The starting design was a nanobody set against the pyrimidine/purine nucleoside phosphorylase of Yersiniaceae, with all three of its CDR loops touching the target.

Target sequence: MLKVNEYFAGKVKSIGFDSSSIGLTSVGVMEEGEYTFSSAQPEEMTVITGALKVLLPGAPDWQVFMPSEKFFVPGHSEFNLLYAVI

Starting nanobody: QVQLVESGGGSVQAGGSLRLSCAASGYLSDLDLVAWFRQAPGKGDERVAVIVISTGRTNYADSVKGRFTISQDNAKNTVYLQMNSLKPEDTALYYCASLKFIQGGLPEFNWGQGTQVTVSS

A model of the two together, with the target as the first chain:
């Protein structure tokens, strides 16, 4: 079952689904810019295209993630990110 | 605004090596990413290698993995591309580009003019 979500006045859109191989997941797209995301449950984020600069909860500084790289977001958290098309 | 100047291109026989340099007009530490791209005749641009300046972490295109190495020398504000085991298919204009994320604005990209690499069989 596909579930379409829209955030930040349409600047971020996602499609959620239940994968037999990886469980509950989503694929999203976003415009270049700055966002504050929140997460109710723990998530693993994978960059597919472009690059993210992320300030994770409790991290001392921003971290840059390139395509194929992953990072973990704890549940009940808020984090900041910057996105660029490369 | 950072300026990037490439050097080290030239002609080499297949199996040979070259090292390209990408000299920045300012501090590398002010940049988030530096990448090497190439443009071969009749083809679009290919991003061949990327380095995260703050950590030194790298990423490579499958076509060059194991043969090319991107590196940085922050004291010289220069990023390198060591190209080994060169093939005729590596013939291209090679250029570097930088990315700086801007809070409250669009990311800043800068591009060099490029240096030609020609690999003969």

Residues are numbered sequentially along each chain, not by an antibody scheme. The binder's CDR3 lay across target strands carrying Ala51 to Lys53 and Leu82 to Ala84, and reached Glu32 and Glu34. CDR1 and CDR2 met the target's Val64 and Met66, with salt bridges to Lys53 and Glu69, while the binder's framework Arg47 touched the target's Ile86. All structures and binding changes described here were computed, and none was checked by experiment. Each mutant was built on, and compared with, the best design so far, called the parent sequence.

The first mutation, D32V, replaced a CDR1 aspartate that formed a salt bridge with the target's Lys53. The mutant was predicted to bind far more weakly, and the model could not place it reliably. Valine has no charge, so the lost pairing with the lysine was a likely cause.

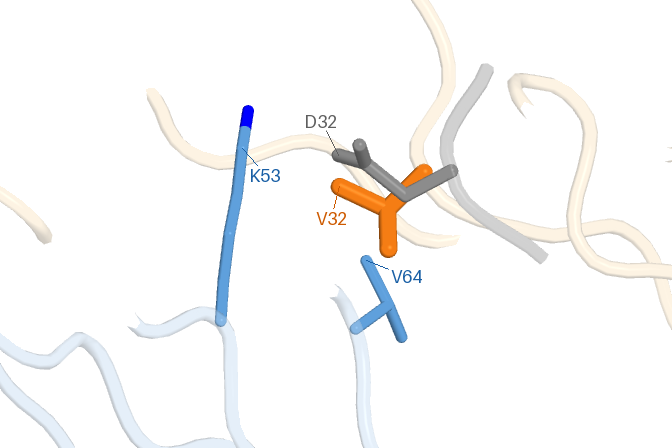
D32V near the target's Lys53 and Val64, with the old side chain in gray, the new one in orange and target residues in blue. Each close-up shows one of several predicted models, with close polar atoms joined by dashes; the text goes by what most predictions agree on, which may be fewer bonds.

T58R changed a CDR2 threonine that only grazed the target's Met66. It was predicted to be neutral and was not kept. Arginine grazed Met66 too, suggesting that this position lay too far toward the edge to matter much.

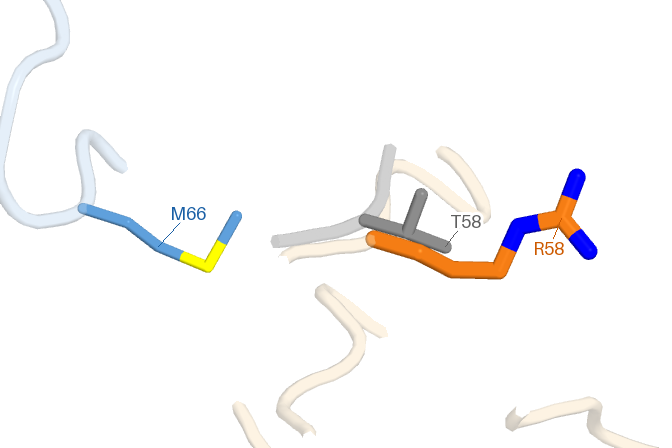
T58R beside the target's Met66.

D32E/L99P/P107V altered the aspartate paired with the target's Lys53, along with two CDR3 residues: Leu99, against the target's Ala84, and Pro107, against Glu32 and Ala84. The calculation strongly disfavored this mutant and gave no dependable binding mode. Glutamate kept the charge but added length, and moving a proline could have reshaped CDR3; the effects could not be separated.

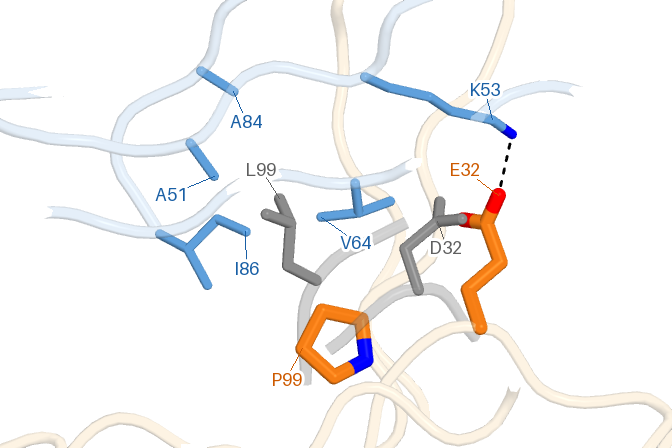
D32E and L99P with the target's Ala51, Lys53, Val64, Ala84 and Ile86.

F101V removed a CDR3 ring that touched the target's Ala51, Leu52, Lys53, Leu82, Tyr83 and Ala84. This mutant scored far below the parent sequence, and its placement was uncertain. Valine is also hydrophobic, but was probably too small to span both strands as phenylalanine did.

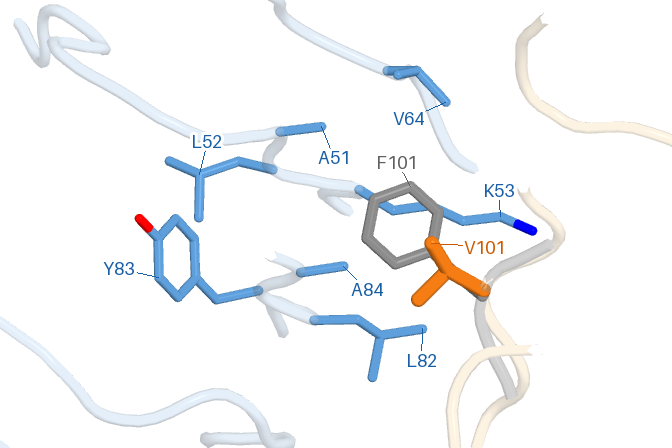
F101V among the target's Ala51 to Lys53, Val64 and Leu82 to Ala84.

In CDR2, R57Y replaced an arginine that formed a salt bridge with the target's Glu69 and a hydrogen bond to the backbone of Val64. The mutant was expected to be a weaker binder. Tyrosine lay against Met66 and Glu69 but made neither bond, and the binder's Leu33 and Asn59 lost touch with Val64 and Met66, respectively. Aromatic packing apparently did not make up for arginine's charge and hydrogen bonding.

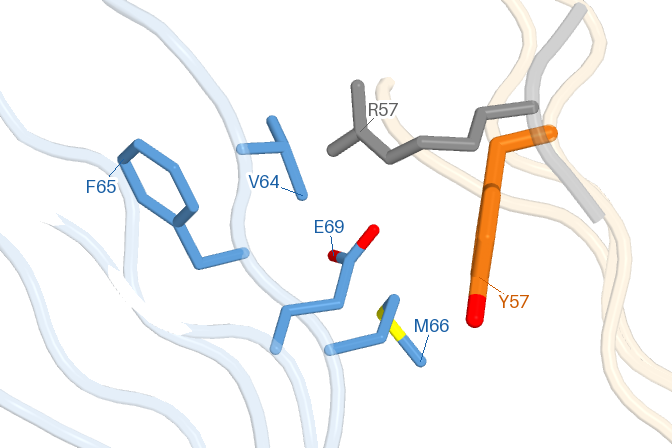
R57Y with the target's Val64, Phe65, Met66 and Glu69.

D32K/R57V/F101M changed the binder's partners for Lys53 and Glu69, together with the ring spanning the target strands. It was predicted to be highly deleterious, and no trustworthy complex emerged. A lysine facing Lys53, an uncharged valine near Glu69 and the missing ring could each have contributed.

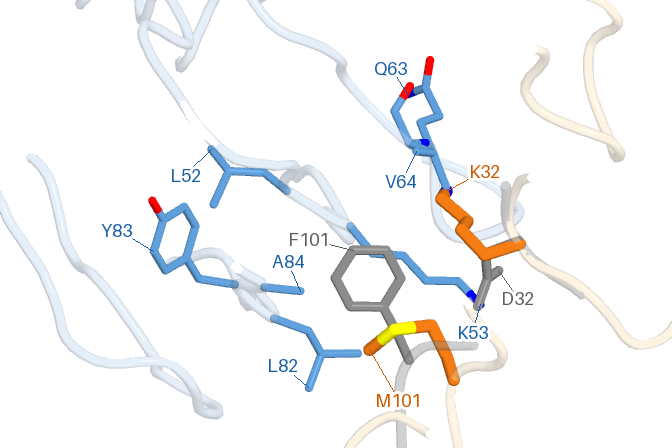
F101M and D32K, overlaid on the parent's pose, near the target's Lys53, Val64 and Leu82 to Ala84.

N59L exchanged a CDR2 asparagine that rested against the target's Met66. This mutant was predicted to bind more tightly and became the parent sequence. Leucine kept the Met66 contact and also reached Pro67. Both target side chains are nonpolar, so a hydrocarbon probably suited them better than an amide of similar size.

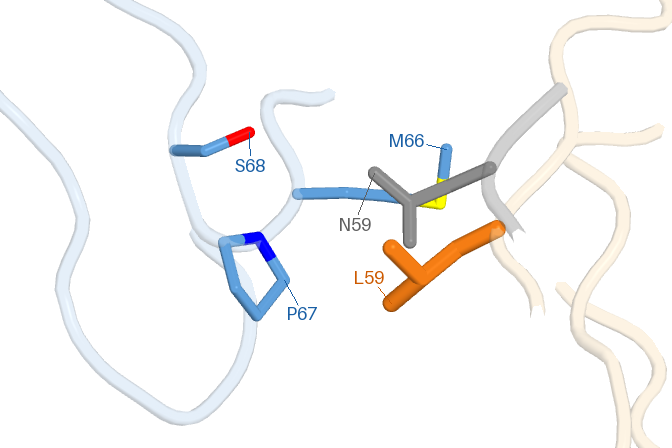
N59L beside the target's Met66, Pro67 and Ser68.

V52I/L99F/P107E changed the binder's Val52, which touched the target's Val64 and Met66, plus Leu99 against Ala84 and Pro107 against Glu32 and Ala84. It scored far below the new parent sequence and could not be positioned with confidence. Added bulk may have crowded the interface, or the new glutamate may have been repelled by the target's Glu32.

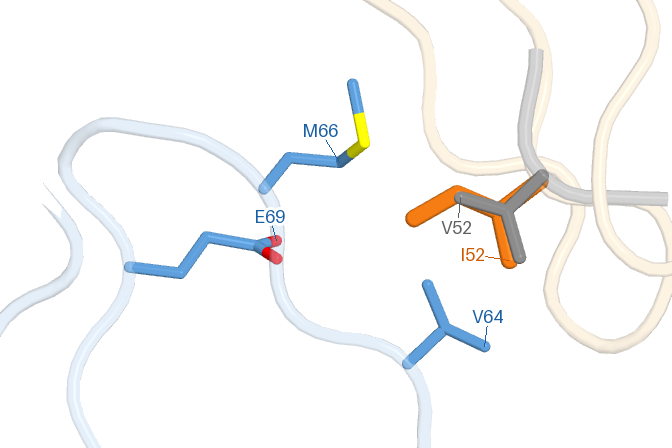
V52I with the target's Val64, Met66 and Glu69.

L33P/F101Y/G104A altered the CDR1 leucine against the target's Val64 and Met66, the CDR3 ring, and a glycine whose backbone hydrogen-bonded to the target's Glu34. The calculation strongly disfavored the combination, leaving its binding mode unresolved. Introducing proline and removing glycine both restrict a backbone, but this mutant alone could not distinguish those effects from that of the added hydroxyl.

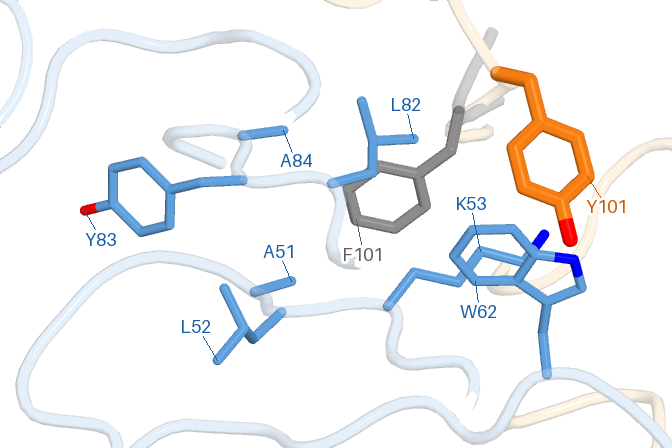
F101Y among the target's Ala51 to Lys53, Trp62 and Leu82 to Ala84.

V52D/S54D/L99I replaced Val52, against the target's Val64 and Met66; Ser54, which had no consistent target contact; and Leu99, against Ala84. The mutant was expected to be a stronger binder, and all three mutations entered the parent sequence. Asp52 only brushed Val64 and Met66, Asp54 made no lasting contact, and Ile99 met the target's Ile86 instead of Ala84. These contacts did not clearly explain the gain, and no single mutation could be credited.

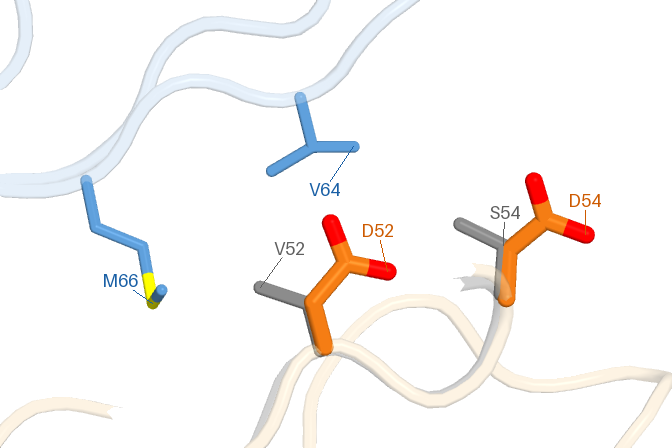
V52D and S54D near the target's Val64 and Met66.

F101Y was then made alone, adding a hydroxyl to a ring that now touched the target's Val64 as well as both strands. It was predicted to bind much more weakly. Tyrosine hydrogen-bonded to the backbone of Ala51 but lost the ring's packing with Ala51, Leu52 and Val64. The binder's Leu33 also left Met66, and Arg57 lost its bond to Val64. Accommodating the hydroxyl seemed to shift the interface, so one new hydrogen bond came at the cost of several contacts.

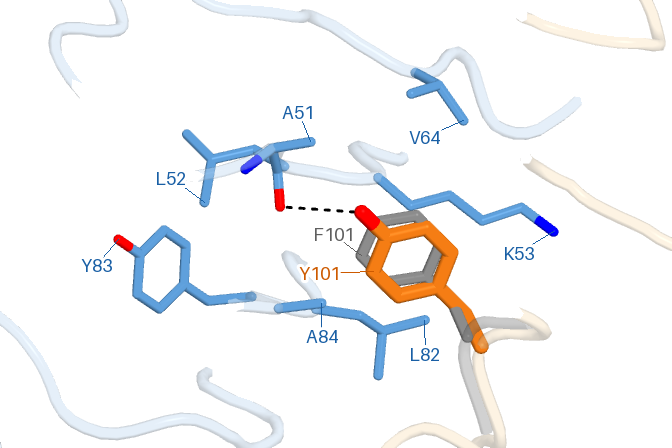
F101Y with the target's Ala51 to Lys53, Val64 and Leu82 to Ala84.

D52V/L59N/Q103L reverted Asp52, which brushed the target's Val64 and Met66, and Leu59, which touched Met66 and Pro67; it also changed Gln103 in CDR3, by now against the target's Trp62. This mutant scored below the parent sequence. Yet Val52 regained its packing, Asn59 touched Met66 and hydrogen-bonded to the Pro67 backbone, and Leu103 reached both Trp62 and Leu82. Giving up Leu59 was a plausible cause, given the earlier single mutant, though the other mutations may have mattered too.

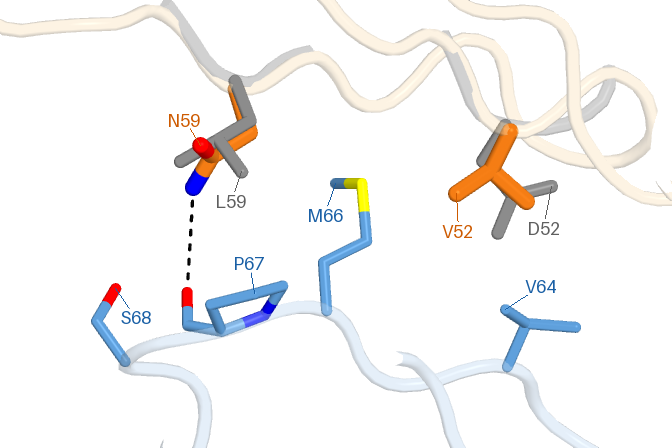
L59N and D52V beside the target's Val64, Met66, Pro67 and Ser68.

D32W/R57L/G104R replaced the residues that paired with the target's Lys53 and Glu69 and the glycine bonded to Glu34. It was predicted to be severely deleterious, with no reliable placement. Neither new hydrophobic residue could form a salt bridge, and arginine may have fitted poorly where glycine had been.

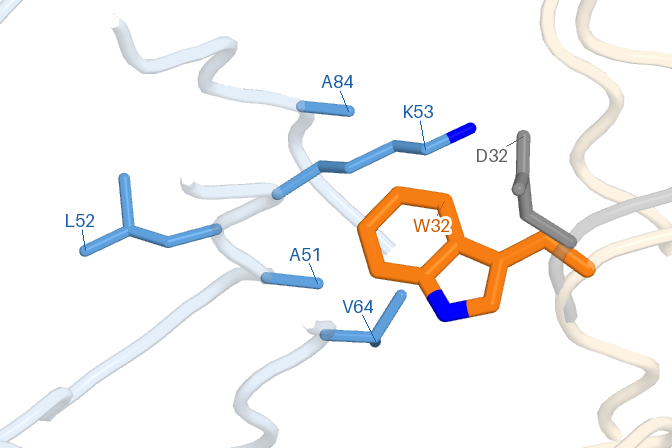
D32W near the target's Ala51 to Lys53, Val64 and Ala84.

D32G/L33I/R57S changed the same two charged residues, along with the leucine against the target's Val64 and Met66. The mutant was expected to be a far weaker binder, and the model settled on no convincing complex. Small replacements had fared no better than large ones, which pointed to the missing charges, although a contribution from L33I could not be excluded.

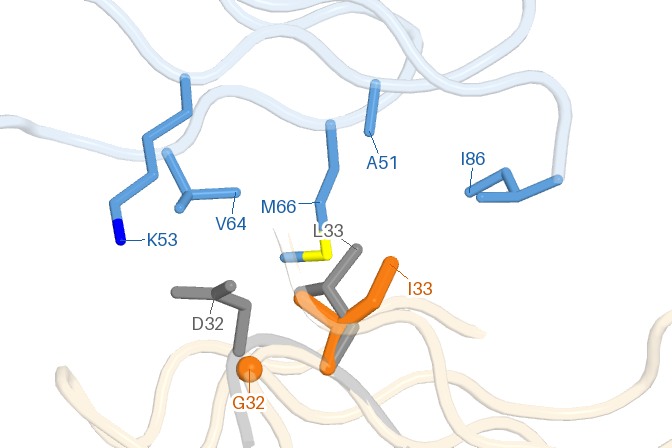
L33I and D32G, overlaid on the parent's pose, near the target's Ala51, Lys53, Val64, Met66 and Ile86.

V50P replaced a valine at the start of CDR2 that touched the target's Met66. The calculation strongly disfavored it. Proline still met Met66, but the binder's Arg47 lost its packing and backbone hydrogen bond with Ile86, and Phe101 left Val64. New contacts from the binder's Phe37 to Ile86 and Ile99 to Ala84 did not compensate. Proline lacks a backbone NH and may have distorted the nanobody's strand, displacing its neighbors.

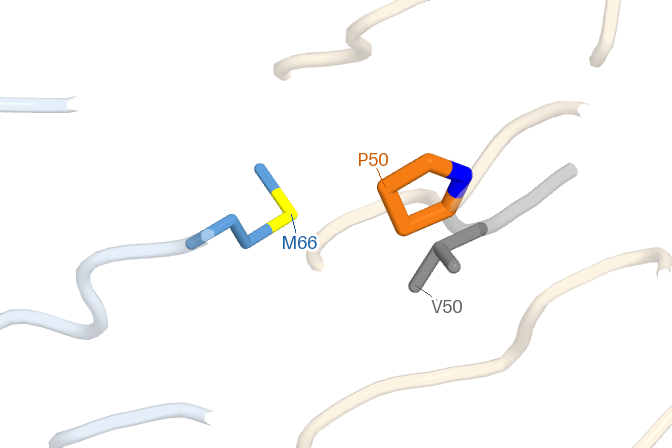
V50P beside the target's Met66.

F109H changed a CDR3 phenylalanine that lay against the target's Ala84 and Val85. It was predicted to be beneficial and was carried into the parent sequence. Histidine instead leaned on the target's Glu32 and hydrogen-bonded to it, while the binder's Arg57 gained contact with Met66 and Ile99 with Ala84. A ring able to donate a hydrogen bond probably suited this acidic neighbor better.

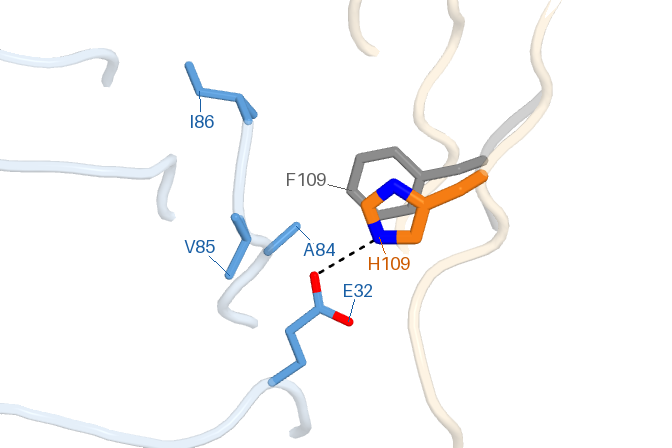
F109H with the target's Glu32, Ala84, Val85 and Ile86.

H109V then replaced that histidine, the hydrogen-bonding partner of the target's Glu32. This mutant was predicted to bind more weakly. Valine made no persistent target contact, and the binder's Ile99 lost Ala84. A short, nonpolar side chain apparently offered neither the reach nor the polarity that Glu32 called for.

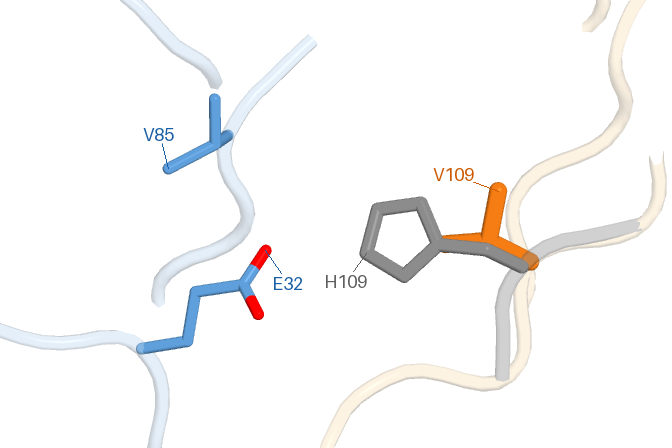
H109V near the target's Glu32 and Val85.

Q103M exchanged the CDR3 glutamine resting on the target's Trp62. It scored about level with the parent sequence and was not adopted. Methionine touched Leu82 as well as Trp62, but the extra contact seemed to be worth little.

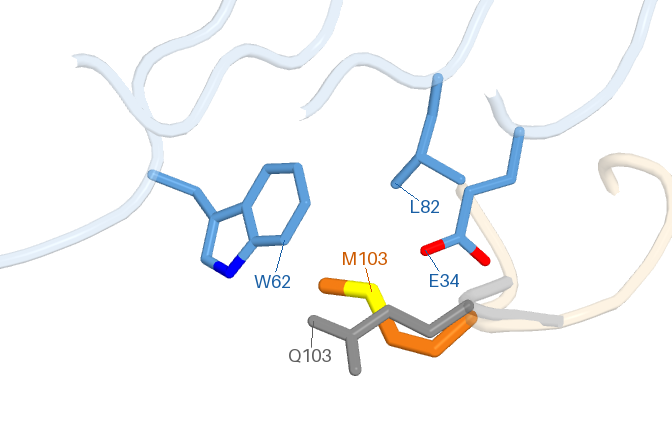
Q103M with the target's Glu34, Trp62 and Leu82.

The best design overall carried V52D/S54D/N59L/L99I/F109H. It scored far above the starting nanobody, and its interface was predicted with confidence.

Final nanobody: QVQLVESGGGSVQAGGSLRLSCAASGYLSDLDLVAWFRQAPGKGDERVAVIDIDTGRTLYADSVKGRFTISQDNAKNTVYLQMNSLKPEDTALYYCASIKFIQGGLPEHNWGQGTQVTVSS

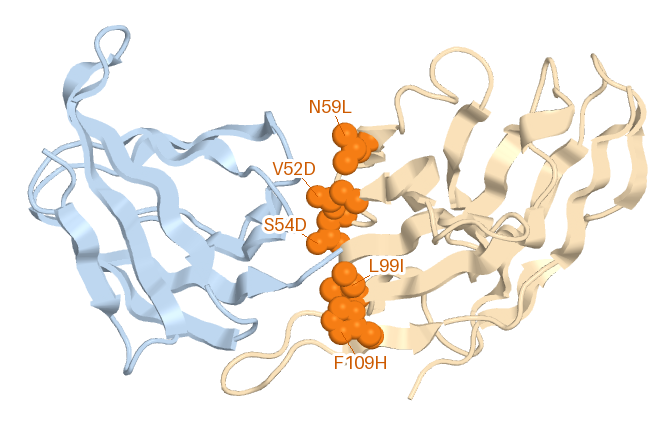
The whole final complex, with the target in pale blue, the binder in pale orange and side chains that differ from the start as orange spheres.

Taken together, the predictions favored a binder with a hydrophobic center and well-matched polar partners around it. Phenylalanine at position 101 spanned the target's Ala51 to Lys53 and Leu82 to Ala84, and neither a smaller side chain nor an added hydroxyl could stand in for it. Aspartate at 32 served the target's Lys53, and arginine at 57 served Glu69 and the Val64 backbone. The target's patch of Val64, Met66 and Pro67 was covered by the binder's nonpolar Leu33, Val50 and Leu59, while its Glu32 was best matched by histidine at 109.

The binder's Asp52, Asp54 and Ile99 were favored only as a group. Its Leu33, Gly104 and Pro107 were changed only in disfavored combinations, so their individual importance remained uncertain, while positions 58 and 103 each tolerated a substitution without gain. The calculations argued against removing either salt bridge, altering the Phe101 ring or placing proline at 50, and against assuming that an added contact would improve predicted binding.